The target, a ribonuclease from Vibrio, has the sequence: MEVIHHGGKHTVTGSCHELRDSGQAVLIDCGLFQGLDLQGKKLQGADTHPLDIEFETSHLNALLLTHTHIDHIGRLPWLLASGFNQPIYCTQATAELAPLMIEDGLKLQGLSNKQSKLILKKIHSLIAPNPYGEWFPIKSKQQKNGKDPHRPNTLHARFQPAGHILGSAYIEIKLPTKRW

The starting design, a minibinder of 69 residues, has the sequence: GQRVIFGPVSSEEMNEAFDKAFKKYSKLIEKYKGDPKKRRKVMRQYVRKLREYDKNYHSGLEYEVVNDN

Predicted starting complex, target first:
């Protein structure tokens, strides 16, 4: 089991952690960088956009969201632009709030209404809400159905109430039992 | 087996600032669960409140490994 923090260089504020275990990988949050790194470097032609995803995403099986603070979800449009096309697991309230938070953020970044609608449509297509307290399998790219608990390397997740923001959650990831 | 638990970390000031909004909007969302138009309006009001706080507060993410018996 390995946890990787995907931060920026010096003043990274966005939460973005990758969990790797048993040949499976999931992302926990994908937050917006704040502070000086965002000033004047938006979508307006800098060589490197401060919100670009600089890590490999093609192996990720899912994104899981803890809550809707922009430091935890704000890079979602750029994650989609990197080619991410896997489920976004979250609570029901986060599923409702996250698109609204992203929409407002896209306007501040200067995207057109047409661009914003396309991004939001994609987000809605990937969102997979789950209730608190119930274990669910994290679908892998090769799974027939996300309901195959007999696969020895399947990760399972569960949301638990965290307070703070409506829909917020602790995320428990159950690792597969080691084989002997 | 093992579990990994990821959770948001927030300051006491951030928790206090958000707590009133959380309580208010939780009640309103439940009140209007049968009225999609009002529910969406309430959700947008909550989003505006959250964005006002985003400028002043930063939350982190922590994780912990738990070994089960």
């Amino acid at each position: 089991m390995e946890v990787i923090h995907h931060g920026g260089k010096h003043t990274v504020t966005g939460s973005c952690h990758e969990l790797r275990d048993s040949g499976q990988a999931v992302l926990i949050d994908c937050g917006l960088f704040q502070g000086l790194d965002l000033q004047g470097k938006k979508l307006q032609g800098a060589d490197t956009h401060p919100l670009d995803i600089e890590f490999e995403t093609s192996h990720l099986n899912a994104l899981l969201l803890t809550h809707t603070h922009i430091d935890h979800i704000g890079r979602l449009p750029w994650l989609l632009a990197s080619g991410f096309n896997q489920p976004i697991y979250c609570t029901q309230a986060t599923a409702e709030l996250a698109p609204l938070m992203i929409e407002d953020g896209l306007k501040l970044q200067g995207l057109s209404n047409k661009q914003s609608k396309l991004i939001l449509k994609k987000i809605h297509s990937l969102i997979a809400p789950n209730p608190y307290g119930e274990w669910f399998p994290i679908k892998s790219k090769q799974q027939k159905n996300g309901k195959d608990p007999h696969r020895p390397n399947t990760l399972h997740a569960r949301f638990q109430p965290a307070g703070h923001i409506l829909g917020s959650a602790y995320i428990e990831i159950k690792l597969p039992t080691k084989r002997w | 087996g093992q579990r990994v638990i990821f959770g948001p970390v927030s300051s006491e000031e951030m928790n206090e600032a958000f707590d009133k909004a959380f309580k208010k909007y939780s009640k309103l969302i439940e009140k209007y669960k049968g009225d999609p138009k009002k529910r969406r309006k309430v959700m947008r009001q909550y989003v505006r409140k959250l964005r006002e706080y985003d400028k002043n507060y930063h939350s982190g993410l922590e994780y912990e490994v738990v070994n089960d018996n």

The site has three adjoining parts. The binder's first strand pairs with the target backbone at I171, I173 and L175, while its second strand lies over target M1, V3, H17 and I28. Its second helix covers target L97, L100 and M101, a hydrophobic patch bordered by the acidic E96, E103 and D104. Between these regions, target loops carrying H67, H69, H72, H164, I165 and L166 meet both binder helices and the loop that follows them. All structures and binding outcomes described here are computed rather than measured.

Each step is compared with the parent sequence, meaning the best design up to that point. The first substitution, S59N, is predicted to be tolerated, with no gain. In the binder loop, serine forms a hydrogen bond with target H72, and the asparagine variant retains a link to that histidine through a backbone hydrogen bond. This may be why little changes, and the starting design remains the parent.

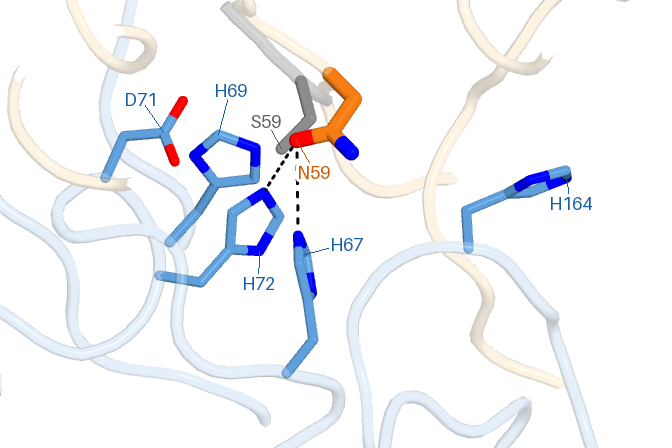
S59N is shown near target H67, H69, D71, H72 and H164, with the old side chain in gray, the new one in orange and target residues in blue. The close-ups each come from a single predicted structure, whose polar contacts are dashed; the discussion ignores those that don't recur across predictions.

With P8I and F22L together, the design is predicted to bind better. On the first strand, proline lies against target H67, A162 and Y170, whereas isoleucine meets T66 and H67. On the first helix, phenylalanine has no lasting partner, but leucine settles against target I165 and L166. Isoleucine generally suits a strand better than proline, and leucine adds hydrophobic contact, so either could be responsible. Both are carried forward.

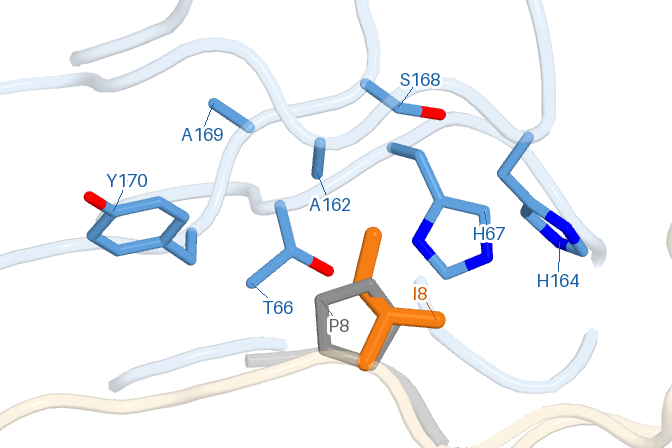
P8I is shown with target residues including T66, H67, A162 and Y170.

The next step combines R39Q and L61R, and the modelled interaction gets much weaker. Glutamine on the second helix gives up the salt bridge to target E96. On the second strand, leucine's contacts with target S15, H17 and I28 disappear, as does a backbone hydrogen bond to S15, and arginine finds no stable replacement. The cost cannot be divided between the two substitutions, and neither is kept.

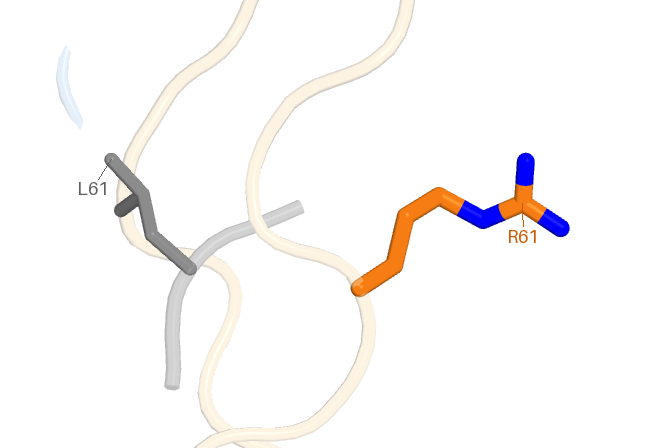
L61R is shown with the old binder superimposed on the new pose and no target residue near enough to draw.

On its own, L61D is predicted to be damaging. Aspartate forms a hydrogen bond with target S15 and touches H72, but it loses leucine's contacts with H17 and I28 and sits close to the negative charge of target D29. Lost packing and charge repulsion are both plausible causes, and the parent retains leucine.

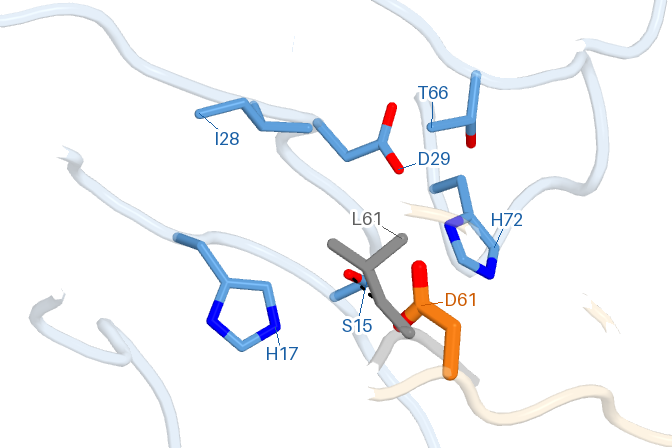
L61D is shown among target S15, H17, I28, D29, T66 and H72.

L22H leaves predicted binding essentially unchanged. Histidine exchanges leucine's nonpolar contacts with target I165 and L166 for a hydrogen bond to the L166 backbone. One kind of interaction appears to compensate for the other, which suggests that this position need not be strictly hydrophobic. With no advantage to the exchange, L22 stays.

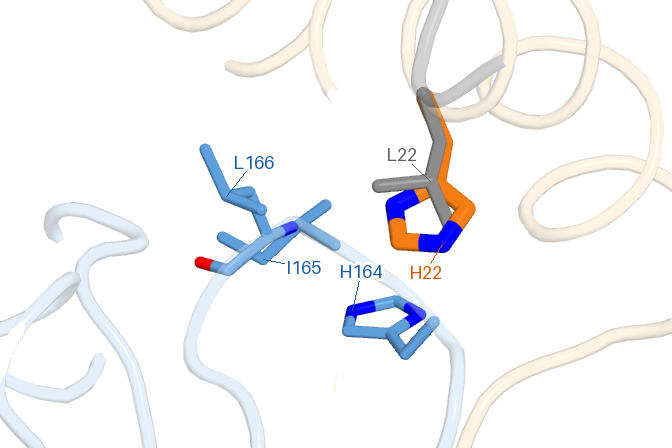
L22H is shown beside target H164, I165 and L166.

The Y63K variant is predicted to bind worse and is set aside. Both side chains reach target V3 from the second strand, but a flexible, charged lysine probably covers the valine less well than an aromatic ring. Elsewhere, binder V4 and I5 lose contact with target L19 and E172, respectively, and binder H58 loses a hydrogen bond to target D71. The effect may therefore extend beyond the substituted position.

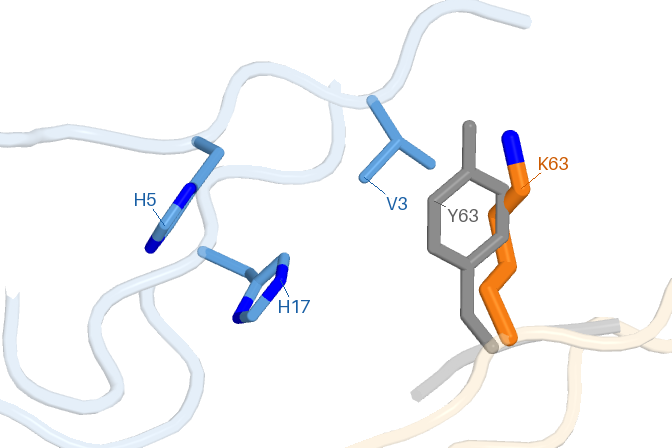
Y63K is shown with target V3, H5 and H17.

Introduced together, R44M and L61Q are predicted to be tolerated, and the parent sequence is unchanged. Methionine preserves the contact with target L100 but not the salt bridge to E103, although binder R40 and R48 now pair with target E103 and D104. Glutamine stays against target S15 and H17, as leucine does, and forms hydrogen bonds with H17 and D29. Compared with aspartate and arginine, it suggests that position 61 accepts polarity more readily than charge, though the paired substitutions make this tentative.

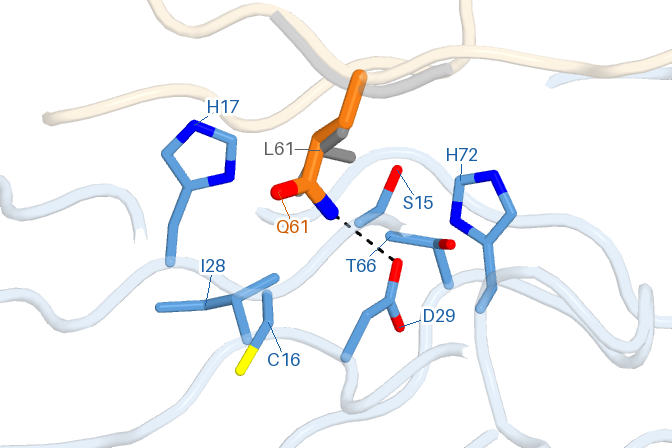
L61Q is shown with target residues including S15, H17, I28 and D29.

G7R is predicted to be advantageous and enters the parent sequence. Glycine only grazes target Y170, whereas arginine rests against it. Farther away, binder L61 gains contacts with target T66 and H72 while losing I28. The benefit may come from the added side-chain contact, or from replacing a flexible glycine in the strand that pairs with the target.

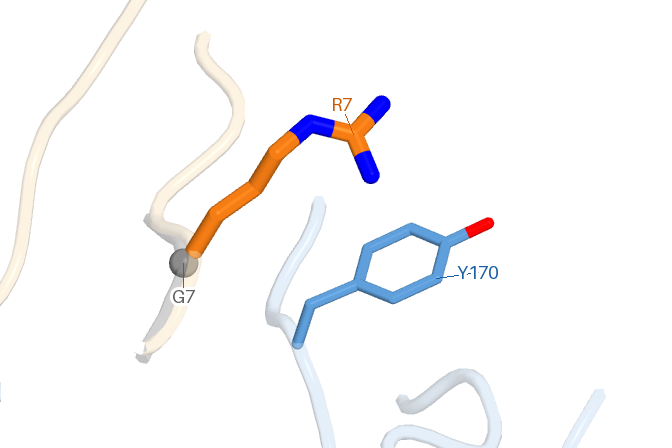
G7R is shown next to target Y170.

After R51I, the modelled interaction is about as strong as before. Isoleucine on the second helix touches target M101 and D104, just as arginine does. A positive charge thus seems unnecessary here despite the neighbouring acid, but the substitution offers no gain and is not retained.

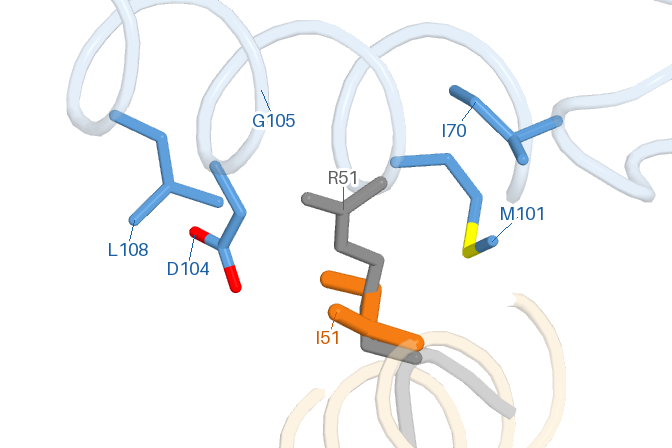
R51I is shown with target I70, M101, D104, G105 and L108.

N15L is predicted to be neutral. The asparagine on the binder's first helix makes only marginal contact with target H164, and leucine meets it more fully. Meanwhile, binder F18 loses its contact with target H69, which may cancel any benefit. The parent keeps asparagine.

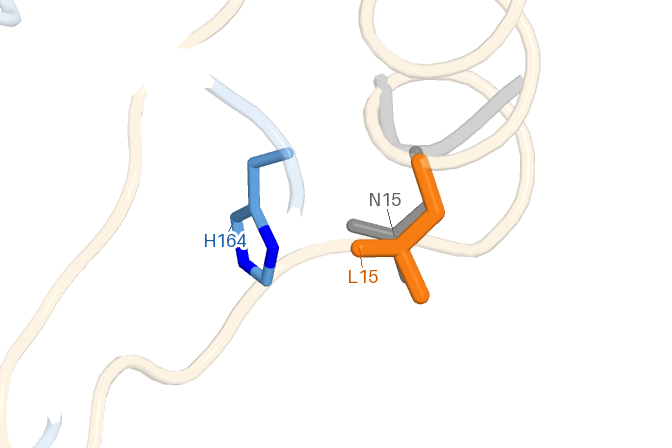
N15L is shown beside target H164.

When H58Q and S59H are combined in the binder loop, the modelled interaction gets weaker. H58 lies against target V12 and T13 and forms a hydrogen bond with D71, whereas glutamine only brushes this surface. At position 59, serine's hydrogen bonds to target H67 and H72 give way to histidine's bonds to H69 and H164 and a backbone bond to D71. These new interactions apparently fail to offset the losses. Neither substitution can be blamed alone, and both are discarded.

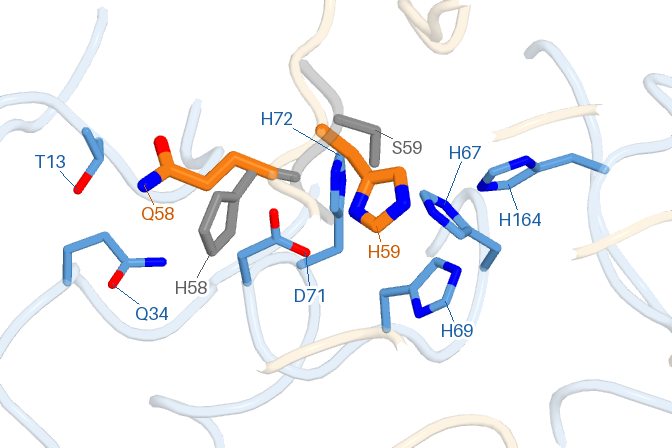
H58Q and S59H are shown with target residues including T13, H67, H69, D71, H72 and H164.

The R51G variant is predicted to bind about as well as the parent, which it does not replace. Glycine loses arginine's contacts with target M101 and D104, while binder R44 forms a salt bridge with D104 that may compensate. Together with the isoleucine variant, this implies that the interface depends little on the side chain at position 51.

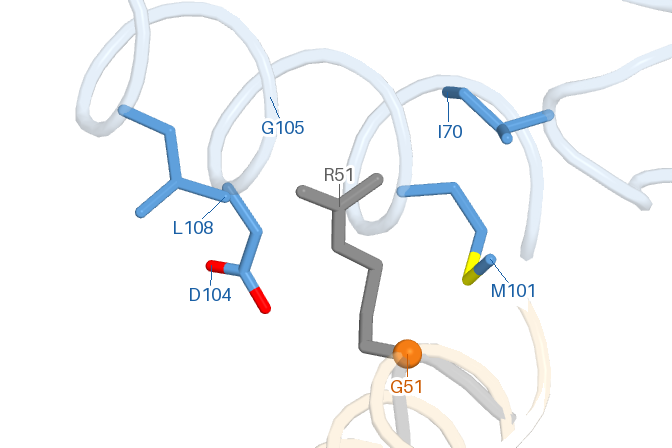
R51G is shown with target I70, M101, D104, G105 and L108.

D54L, on the second helix, is predicted to be damaging and is not adopted. Aspartate contacts target H69 and I70, but leucine reaches only H69. Binder F18, L22 and L61 also lose contacts with target H69, L166 and H72, respectively, although other contacts appear. A small polar side chain may fit this histidine-rich loop better than a bulkier hydrophobic one.

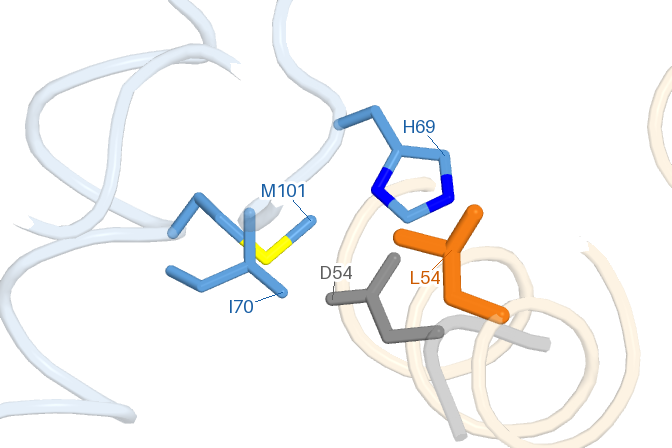
D54L is shown near target H69, I70 and M101.

With F18D, the modelled interaction gets stronger. Aspartate on the first helix maintains phenylalanine's contacts with target H69, H164 and I165 and adds a hydrogen bond to H69. The adjacent binder residue D19 also gains a hydrogen bond, to target H164. Histidines can donate hydrogen bonds to carboxylates, which may explain why an acid outperforms an aromatic ring here. The substitution joins the parent sequence.

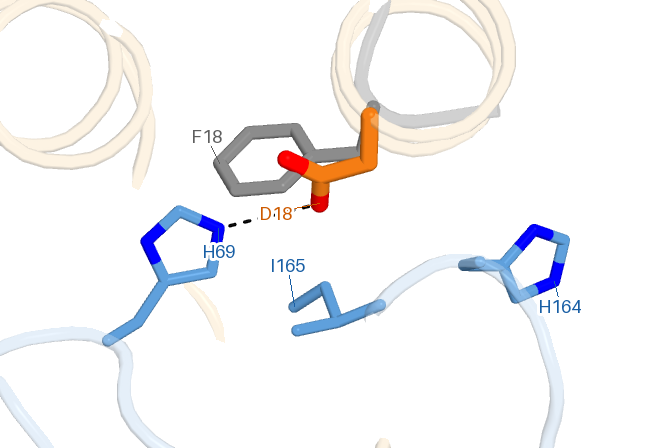
F18D is shown with target H69, H164 and I165.

R7E is predicted to be tolerated without improving binding, so arginine remains. In this parent, arginine only skims target Y170, and glutamate does the same. Because reversing the charge matters so little, the earlier gain at position 7 more likely reflects the removal of glycine than a specific interaction made by arginine.

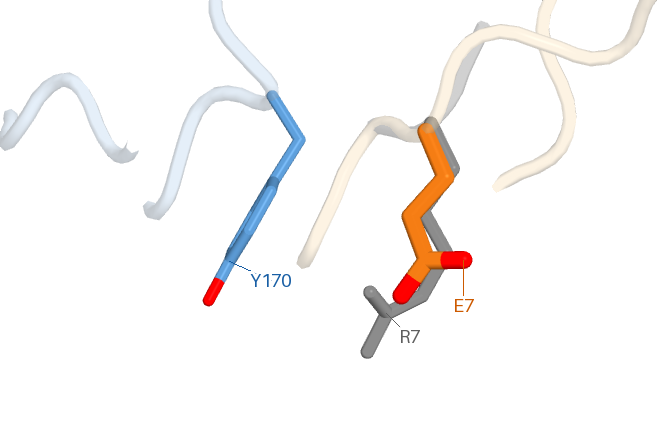
R7E is shown next to target Y170.

The best design overall carries G7R, P8I, F18D and F22L. It is predicted to bind much better than the starting design, and its interface is modelled with confidence.

Its sequence is: GQRVIFRIVSSEEMNEADDKALKKYSKLIEKYKGDPKKRRKVMRQYVRKLREYDKNYHSGLEYEVVNDN

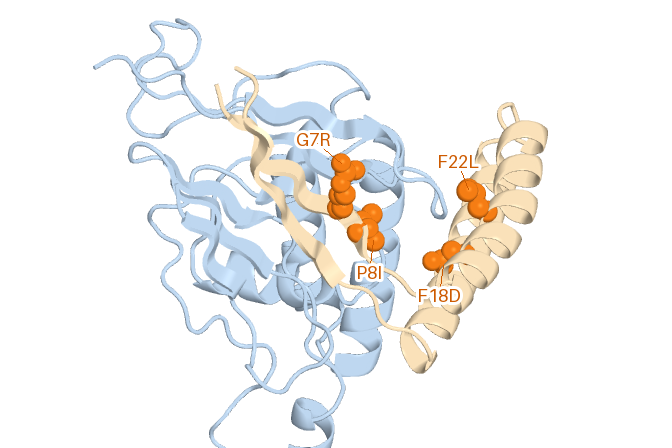
The whole final complex is shown with the target in pale blue, the binder in pale orange and the side chains that differ from the start as orange spheres.

Against this target, the predictions favor a binder strand that pairs with target I171, I173 and L175 through its backbone, with hydrophobic side chains at binder positions 4 and 6 and a residue other than glycine at 7. Isoleucine at 8 and leucine at 22 are favored as a pair, although histidine also serves at 22. On the second strand, the preference is for an uncharged residue at 61 and tyrosine over lysine at 63. Binder M43, Y46, V47 and L50 cover the hydrophobic patch around target L97 and M101, although no substitution tests them.

Around the target's histidines, the predictions favor hydrogen-bonding residues, namely aspartate at binder positions 18 and 54, histidine at 58, and serine or asparagine at 59. Positions 15 and 51 appear permissive. The changes to avoid are a charge at 61, particularly an acid beside target D29, leucine at 54, and the joint replacement of H58 and S59 by glutamine and histidine. Retaining the salt bridge from binder R39 to target E96 is prudent, although its contribution is never isolated.